# Interface substitutions in a minibinder against a pyridoxamine 5'-phosphate oxidase family protein

The starting design was a 66-residue helical minibinder modelled against a pyridoxamine 5'-phosphate oxidase family protein from Acidobacteriota. All structures and binding changes described here were computed, not measured.

Target sequence: MLSVLLKEMTEQECHEFLGLSRFGRLGCSLDDEPYVVPFYFACDSGFVYALATRGQKIEWMRKNPKVCVQIDEIKSATQWVSVIGRGLYEELADPQYADERVHARKLLGRRPQWWLGALGERQLKSGNGLIEPLFFRIRITSVTGLRATRETDQSGP

Starting binder sequence: SILDRIEKNPDAKRAYKALAFVADMFSYFLEDVAENGPDDDDEEDYDTYVSLLRRLLRELIEALRQ

Backbone model:
């Protein structure tokens, strides 16, 4: 029989895990309807930076900036971590955010295969729609996390 | 001008904008490597950028021939 120990993570543990993560799920909502998509991101100083093409998630976040980011690492049914960061959408298109766009580009410039996948290849290919990537960030206002560990017999005592 | 030709051709305009965006990201990648030092994935990341830029440039040139 497998035993699972579930522990709530501290705020510091959640931020450390988020800071090491580059891929997860972005949750948004409008009129009580949830919408969740995978996304590539980079975390720095309490902000989650990402880029996307325009679409339903951008339209919804403009109307309701309350969003969440979910990340996890799942080794098995008895060994996993899940962290949720709640925050507020901030679009970086305005000229006042020029420095933040430079910062986002530096954070996101590593791992182009990841953000190309998140944007979809057709966004960068001839014959598709006009490419207009939009940089945004999420100001993380709270984090929660849960860690599952497998309890097995130990050798001694 | 060549820019006027690009603006008037939707396929060329799409290829040009994609090329400009990827080139911009590549320049920030190179600056970050120079400033903060290499990591294990830099060679793969560099190859990905170069391959993509070559493909996008080829698409732009082909669009302008039509």
């Amino acid at each position: 029989m497998l035993s699972v120990l579930l522990k709530e993570m501290t705020e510091q543990e959640c931020h450390e895990f988020l800071g090491l993560s580059r891929f997860g799920r972005l949750g948004c909502s409008l009129d009580d309807e949830p919408y969740v998509v995978p996304f590539y991101f980079a975390c720095d100083s309490g902000f989650v930076y990402a880029l996307a093409t325009r679409g339903q998630k951008i339209e919804w976040m403009r109307k309701n900036p309350k969003v969440c980011v979910q990340i996890d690492e799942i080794k098995s049914a008895t060994q996993w971590v899940s962290v949720i960061g709640r925050g507020l959408y901030e679009e970086l298109a305005d000229p006042q955010y020029a420095d933040e766009r430079v910062h986002a580009r530096k954070l996101l410039g590593r791992r182009p295969q990841w953000w190309l996948g998140a944007l979809g290849e057709r966004q960068l290919k001839s014959g598709n729609g006009l490419i207009e990537p939009l940089f945004f960030r999420i100001r993380i206002t709270s984090v929660t996390g849960l860690r599952a560990t497998r309890e097995t017999d130990q050798s001694g005592p | 001008s060549i820019l006027d030709r690009i603006e008037k051709n939707p396929d060329a305009k799409r290829a040009y904008k994609a090329l400009a965006f990827v080139a911009d990201m590549f320049s920030y990648f190179l600056e970050d490597v120079a400033e903060n030092g290499p990591d294990d994935d830099d060679e793969e990341d560099y190859d990905t950028y170069v391959s993509l830029l070559r493909r996008l440039l080829r698409e732009l040139i082909e669009a302008l021939r039509q």

Binder helix 2 laid F21, M25 and Y28 along a target surface that included V102, R105, W115 and F135. Acidic residues in and around the following loop paired with target R110 and R111, and helix 3 rested on target P112, Q113 and L116. Each variant was compared with the parent sequence, meaning the best design up to that point.

## The two contacting helices

The first variant, R55->M, replaced a helix 3 arginine that had no steady target contact. It was predicted to be neutral and was not kept. Methionine made no steady contact either, which probably explained the indifference.

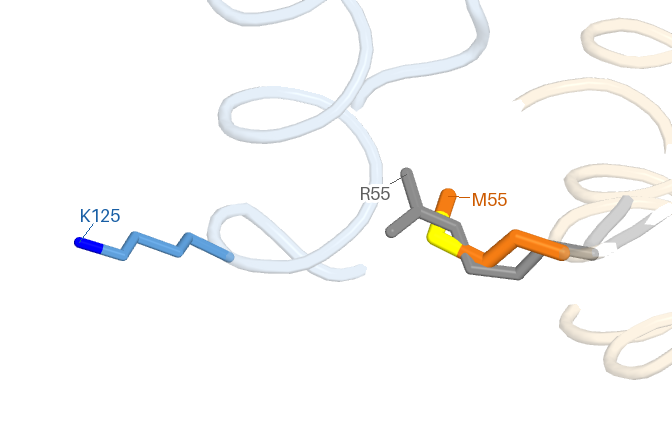
R55->M near target K125, with the old side chain gray, the new one orange and target residues blue. In every panel, a dashed line is a polar contact in that particular model; the text counts only contacts that most of the models share.

K17->F, F21->L and L52->R were tested together. Binder K17 had touched target L130, F21 had lain against L51, W115, P133 and F135, and L52 had met L116. Computed binding went down, and no reliable pose emerged. A smaller residue in the hydrophobic patch or a charge beside target L116 could have been responsible.

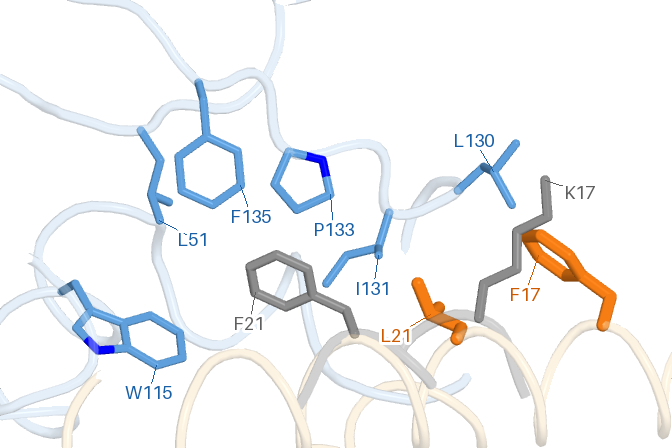
F21->L and K17->F, laid onto the parent pose, with target L51, W115, L130, P133 and F135.

The next variant combined F21->V at the same patch, Y28->H at a contact with target V102, R105 and K106, and D45->A at an aspartate bonded to the side chain and backbone of target R111. The predicted effect was negative. The binder could not be placed with confidence, so the likely costs of lost packing and a lost salt bridge could not be separated.

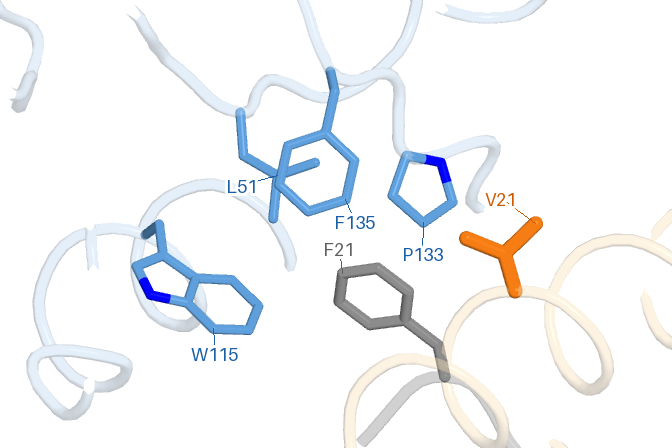
F21->V with target L51, W115, P133 and F135.

T48->Y enlarged a helix 3 residue that sat against target P112 and Q113. It was predicted to stabilize the complex and entered the parent sequence. Tyrosine kept those contacts and hydrogen-bonded to the backbone of target G117, suggesting that its length brought a hydroxyl to a site beyond threonine's reach. Elsewhere, binder R14 shifted toward target L124 and V22 met L116.

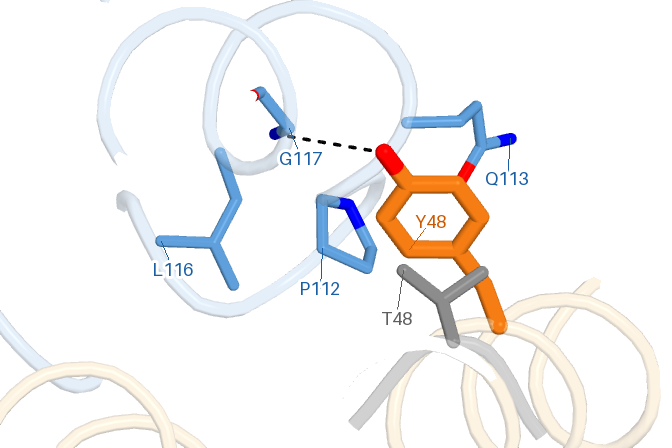
T48->Y with target P112, Q113, L116 and G117.

M25->Y and Y28->F altered binder residues that touched target R105 and W115, and V102, R105 and K106, respectively. The pair was predicted to weaken binding greatly and gave no dependable pose. A rigid ring may have fitted poorly in place of flexible methionine, although the missing hydroxyl at position 28 could also have mattered.

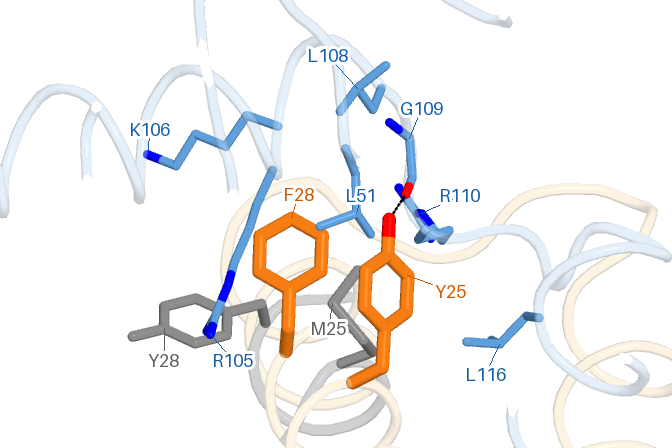
M25->Y and Y28->F with target L51, R105, K106, L108 and R110.

Y49->T replaced a tyrosine that hydrogen-bonded to the backbone of target G109 and lay against P112 and L116. This single substitution was predicted to be strongly deleterious. Placement became uncertain, presumably because threonine was too short to supply either the bond or the ring's packing.

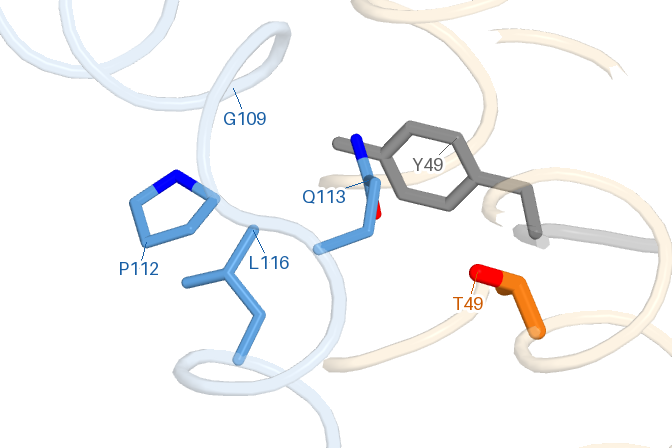
Y49->T with target G109, P112, Q113 and L116.

D41->E lengthened an acid paired with target R111, while L56->Y replaced a leucine touching target L124. Computed binding went up sharply, and both substitutions were carried forward. E41 kept the salt bridge. Y56 covered target G120 and L124 and hydrogen-bonded to the E121 side chain and the backbones of G117 and E121. Since glycines leave room for a ring to approach the main chain, Y56 was the more plausible contributor, but it was not tested alone.

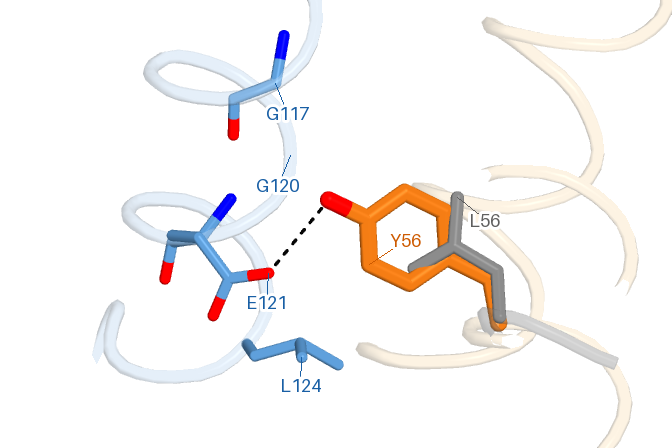
L56->Y with target G117, G120, E121 and L124.

## The charged rim and neighbouring packing sites

D24->S, V33->I and Y48->K changed, in turn, a salt bridge to target R105, a contact with R110 and the tyrosine bonded to G117. The predicted effect was strongly negative. I33 still touched target R110, but S24 only grazed R105, and K48 lost the backbone bond while bringing positive charge near R111. A poorer match to this basic surface was a likely cause.

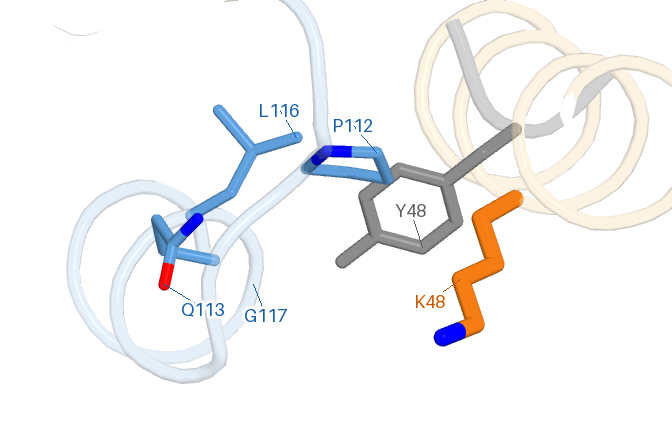
Y48->K with target P112, Q113, L116 and G117.

Another variant carried E31->G, Y48->H and R55->E. In the parent, binder E31 paired with target K106, Y48 reached G117, and R55 had come to pair with E121. The set was predicted to destabilize the complex severely. G31 lost contact, H48 bonded to the backbone of target Q113 instead, and E55 faced the like charge of E121. Any of these changes could have contributed, as could glycine's low helix propensity.

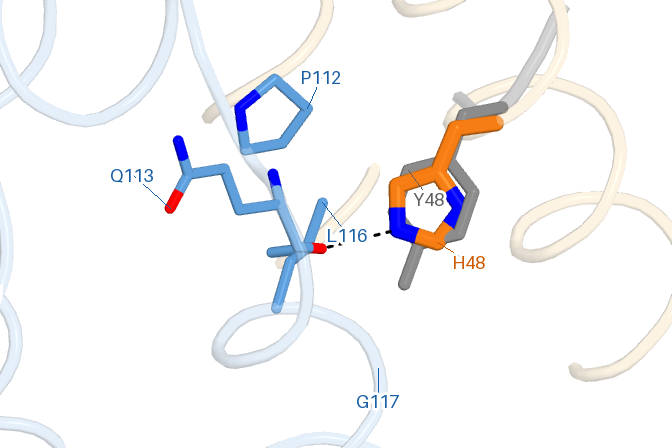
Y48->H with target P112, Q113, L116 and G117.

V22->T put a hydroxyl on a side chain touching target L116. Computed binding was essentially unchanged, and the parent was retained. Threonine only brushed L116, and binder Y56 lost its backbone hydrogen bonds while D45 regained one to target R111. The valine contact thus appeared dispensable.

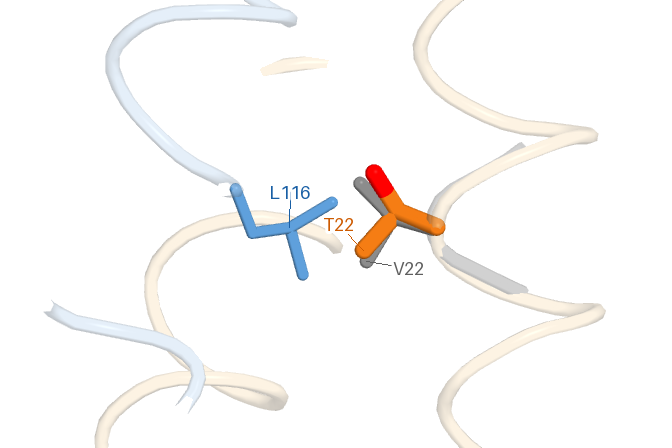
V22->T with target L116.

E44->V, Y56->A and E59->L all lay in helix 3, where E44 touched target Q113, Y56 spanned G117 to L124, and E59 met L124. Together they were predicted to be highly deleterious. No reliable pose was found. Removal of the tyrosine ring was a reasonable suspect, though the binder also lost acidic groups.

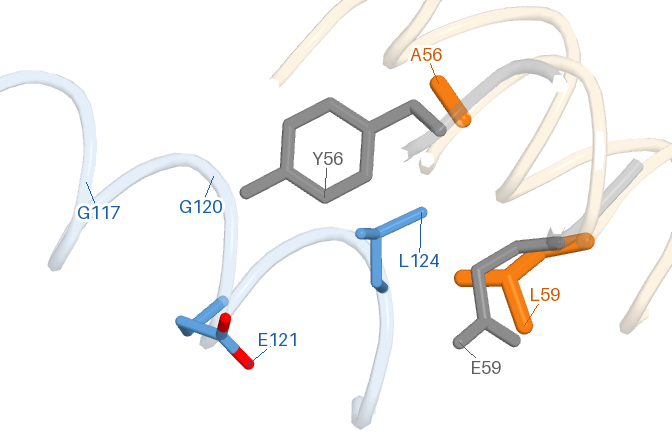
Y56->A and E59->L with target G117, G120, E121 and L124.

K13->Y and E35->Q replaced a lysine resting on target L130 and a glutamate paired with target K106. Computed binding fell steeply. Y13 still touched L130, whereas Q35 scarcely reached K106. The lost salt bridge may have mattered, but these modest contact changes did not readily explain so large an effect.

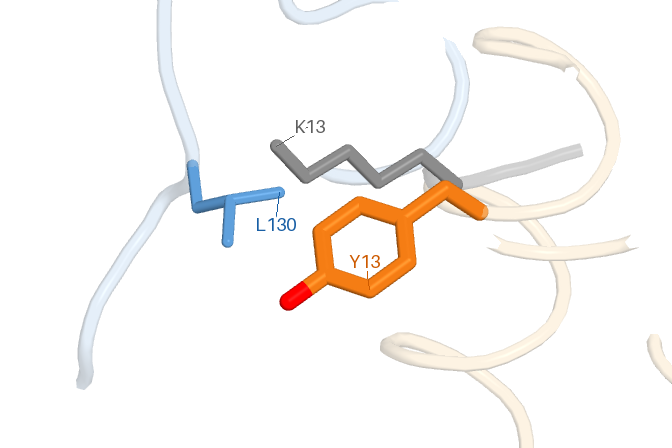
K13->Y with target L130.

## The hydrophobic patch and flanking helix positions

F21->R replaced the ring seated among target L51, W115, L116, L119, P133 and F135. On its own, it was predicted to weaken binding drastically. Arginine kept only L119 of those partners and hydrogen-bonded to target Q123 and the I131 backbone. Polar bonds evidently did not compensate for vacating the patch, in keeping with the earlier variants that shrank this residue.

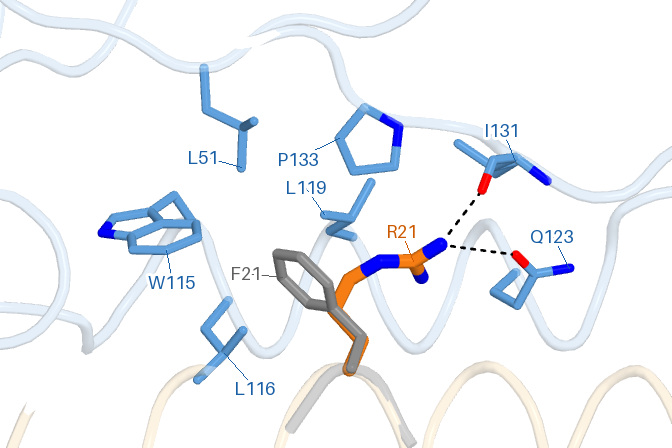
F21->R with target L51, W115, L116, L119, Q123 and I131.

Y28->K, E44->V and Y48->T changed the binder residues facing target V102, R105 and K106, target Q113, and target P112, Q113 and G117, respectively. The predicted effect was large and negative, with no trustworthy pose. Restoring threonine probably undid the earlier gain at position 48, and K28 may have been repelled by its basic neighbours.

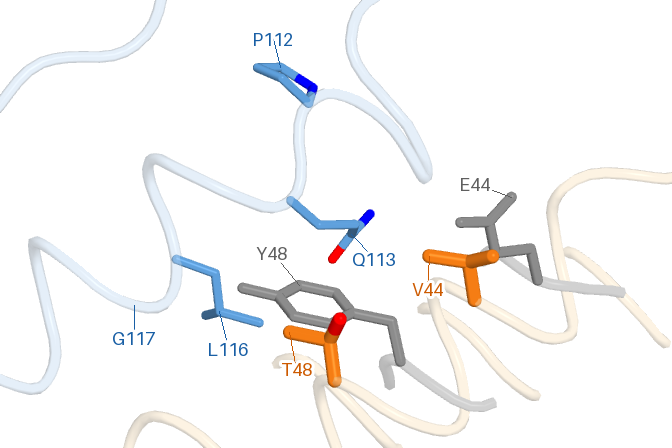
Y48->T and E44->V with target P112, Q113, L116 and G117.

E44->K reversed a charge beside target Q113, and R55->K shortened the partner of target E121. The pair was predicted to destabilize the complex greatly and left the pose unresolved. K55 kept a positive charge, so repulsion between K44 and the target's basic loop was one possibility, but no contacts were available to confirm it.

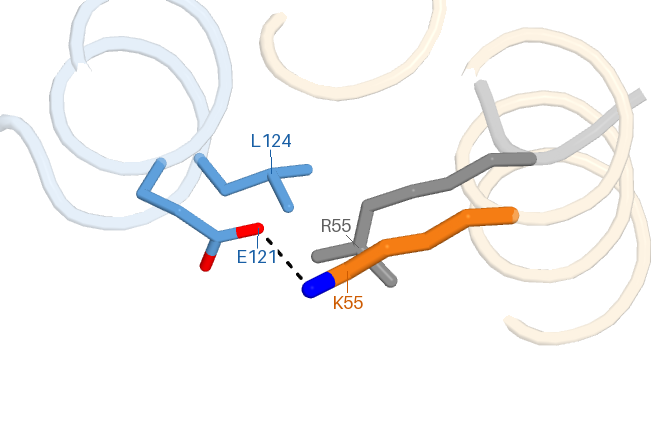
R55->K with target E121 and L124.

A15->Y enlarged a residue that grazed target L124. It came with Y28->E, at the contact with target V102, R105 and K106, and F29->D, at a ring lying on target R110. Computed binding went down markedly, and the binder had no well-defined placement. Acids might have been expected to suit these basic neighbours, but the aromatic packing may have been worth more, or Y15 may have crowded the interface.

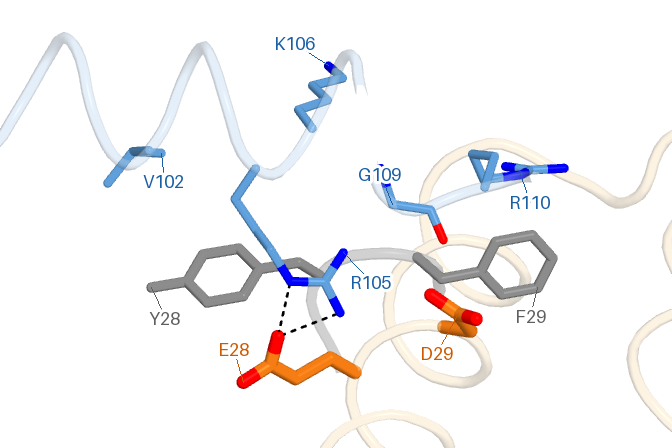
Y28->E and F29->D with target V102, R105, K106, G109 and R110.

K17->A, V22->T and L30->K were combined in helix 2. Binder K17 had touched target Q123 and L130 and paired with E132, V22 had met L116, and L30 had no steady contact. The variant was predicted to be beneficial, and all three substitutions were kept. A17 retained Q123 and L130 without the salt bridge, T22 skimmed L116, and K30 stayed clear of the target. Because V22->T alone had been neutral, the gain probably involved position 17 or 30, though the contacts did not explain it.

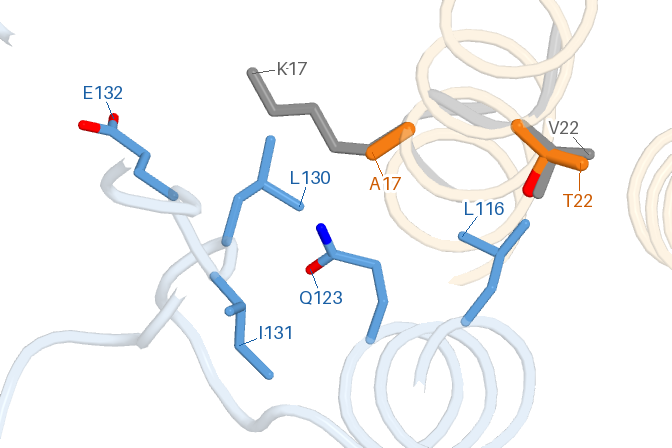
K17->A and V22->T with target L116, Q123, L130 and E132.

## The complex as a whole

The best design carried K17->A, V22->T, L30->K, D41->E, T48->Y and L56->Y. It had a confidently modelled interface and was predicted to bind far more strongly than the starting design.

Final binder sequence: SILDRIEKNPDAKRAYAALAFTADMFSYFKEDVAENGPDDEDEEDYDYYVSLLRRYLRELIEALRQ

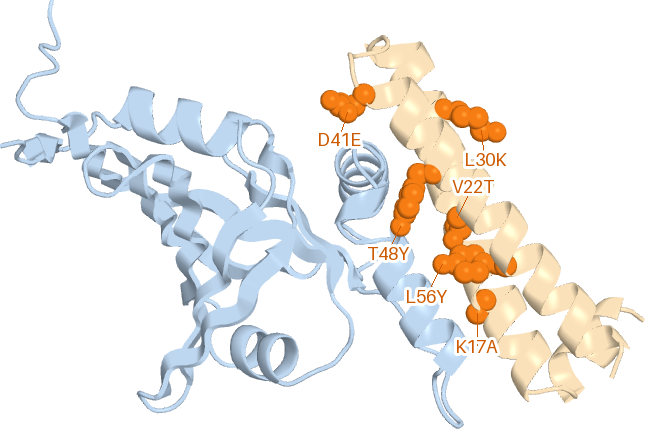
The final complex, with the target pale blue, the binder pale orange and side chains that differ from the start as orange spheres.

The predictions favored a hydrophobic ring at binder position 21, against target W115, P133 and F135, and tyrosines at 48 and 49 that packed on target P112 while reaching the backbones of G117 and G109. Single substitutions supported each of these. Evidence from combined substitutions also favored Y56 over target G120 and L124, and retention of M25, Y28 and F29.

Around this core, the favored designs presented acids at binder positions 24, 31, 32, 35, 39, 41, 42 and 45 to target R105, K106, R110 and R111, and an arginine at 55 to target E121. Position 22 accepted valine or threonine. The predictions argued against charging position 21 or shrinking the interface aromatics and, less directly, against removing the acids or placing lysines near the target's basic rim.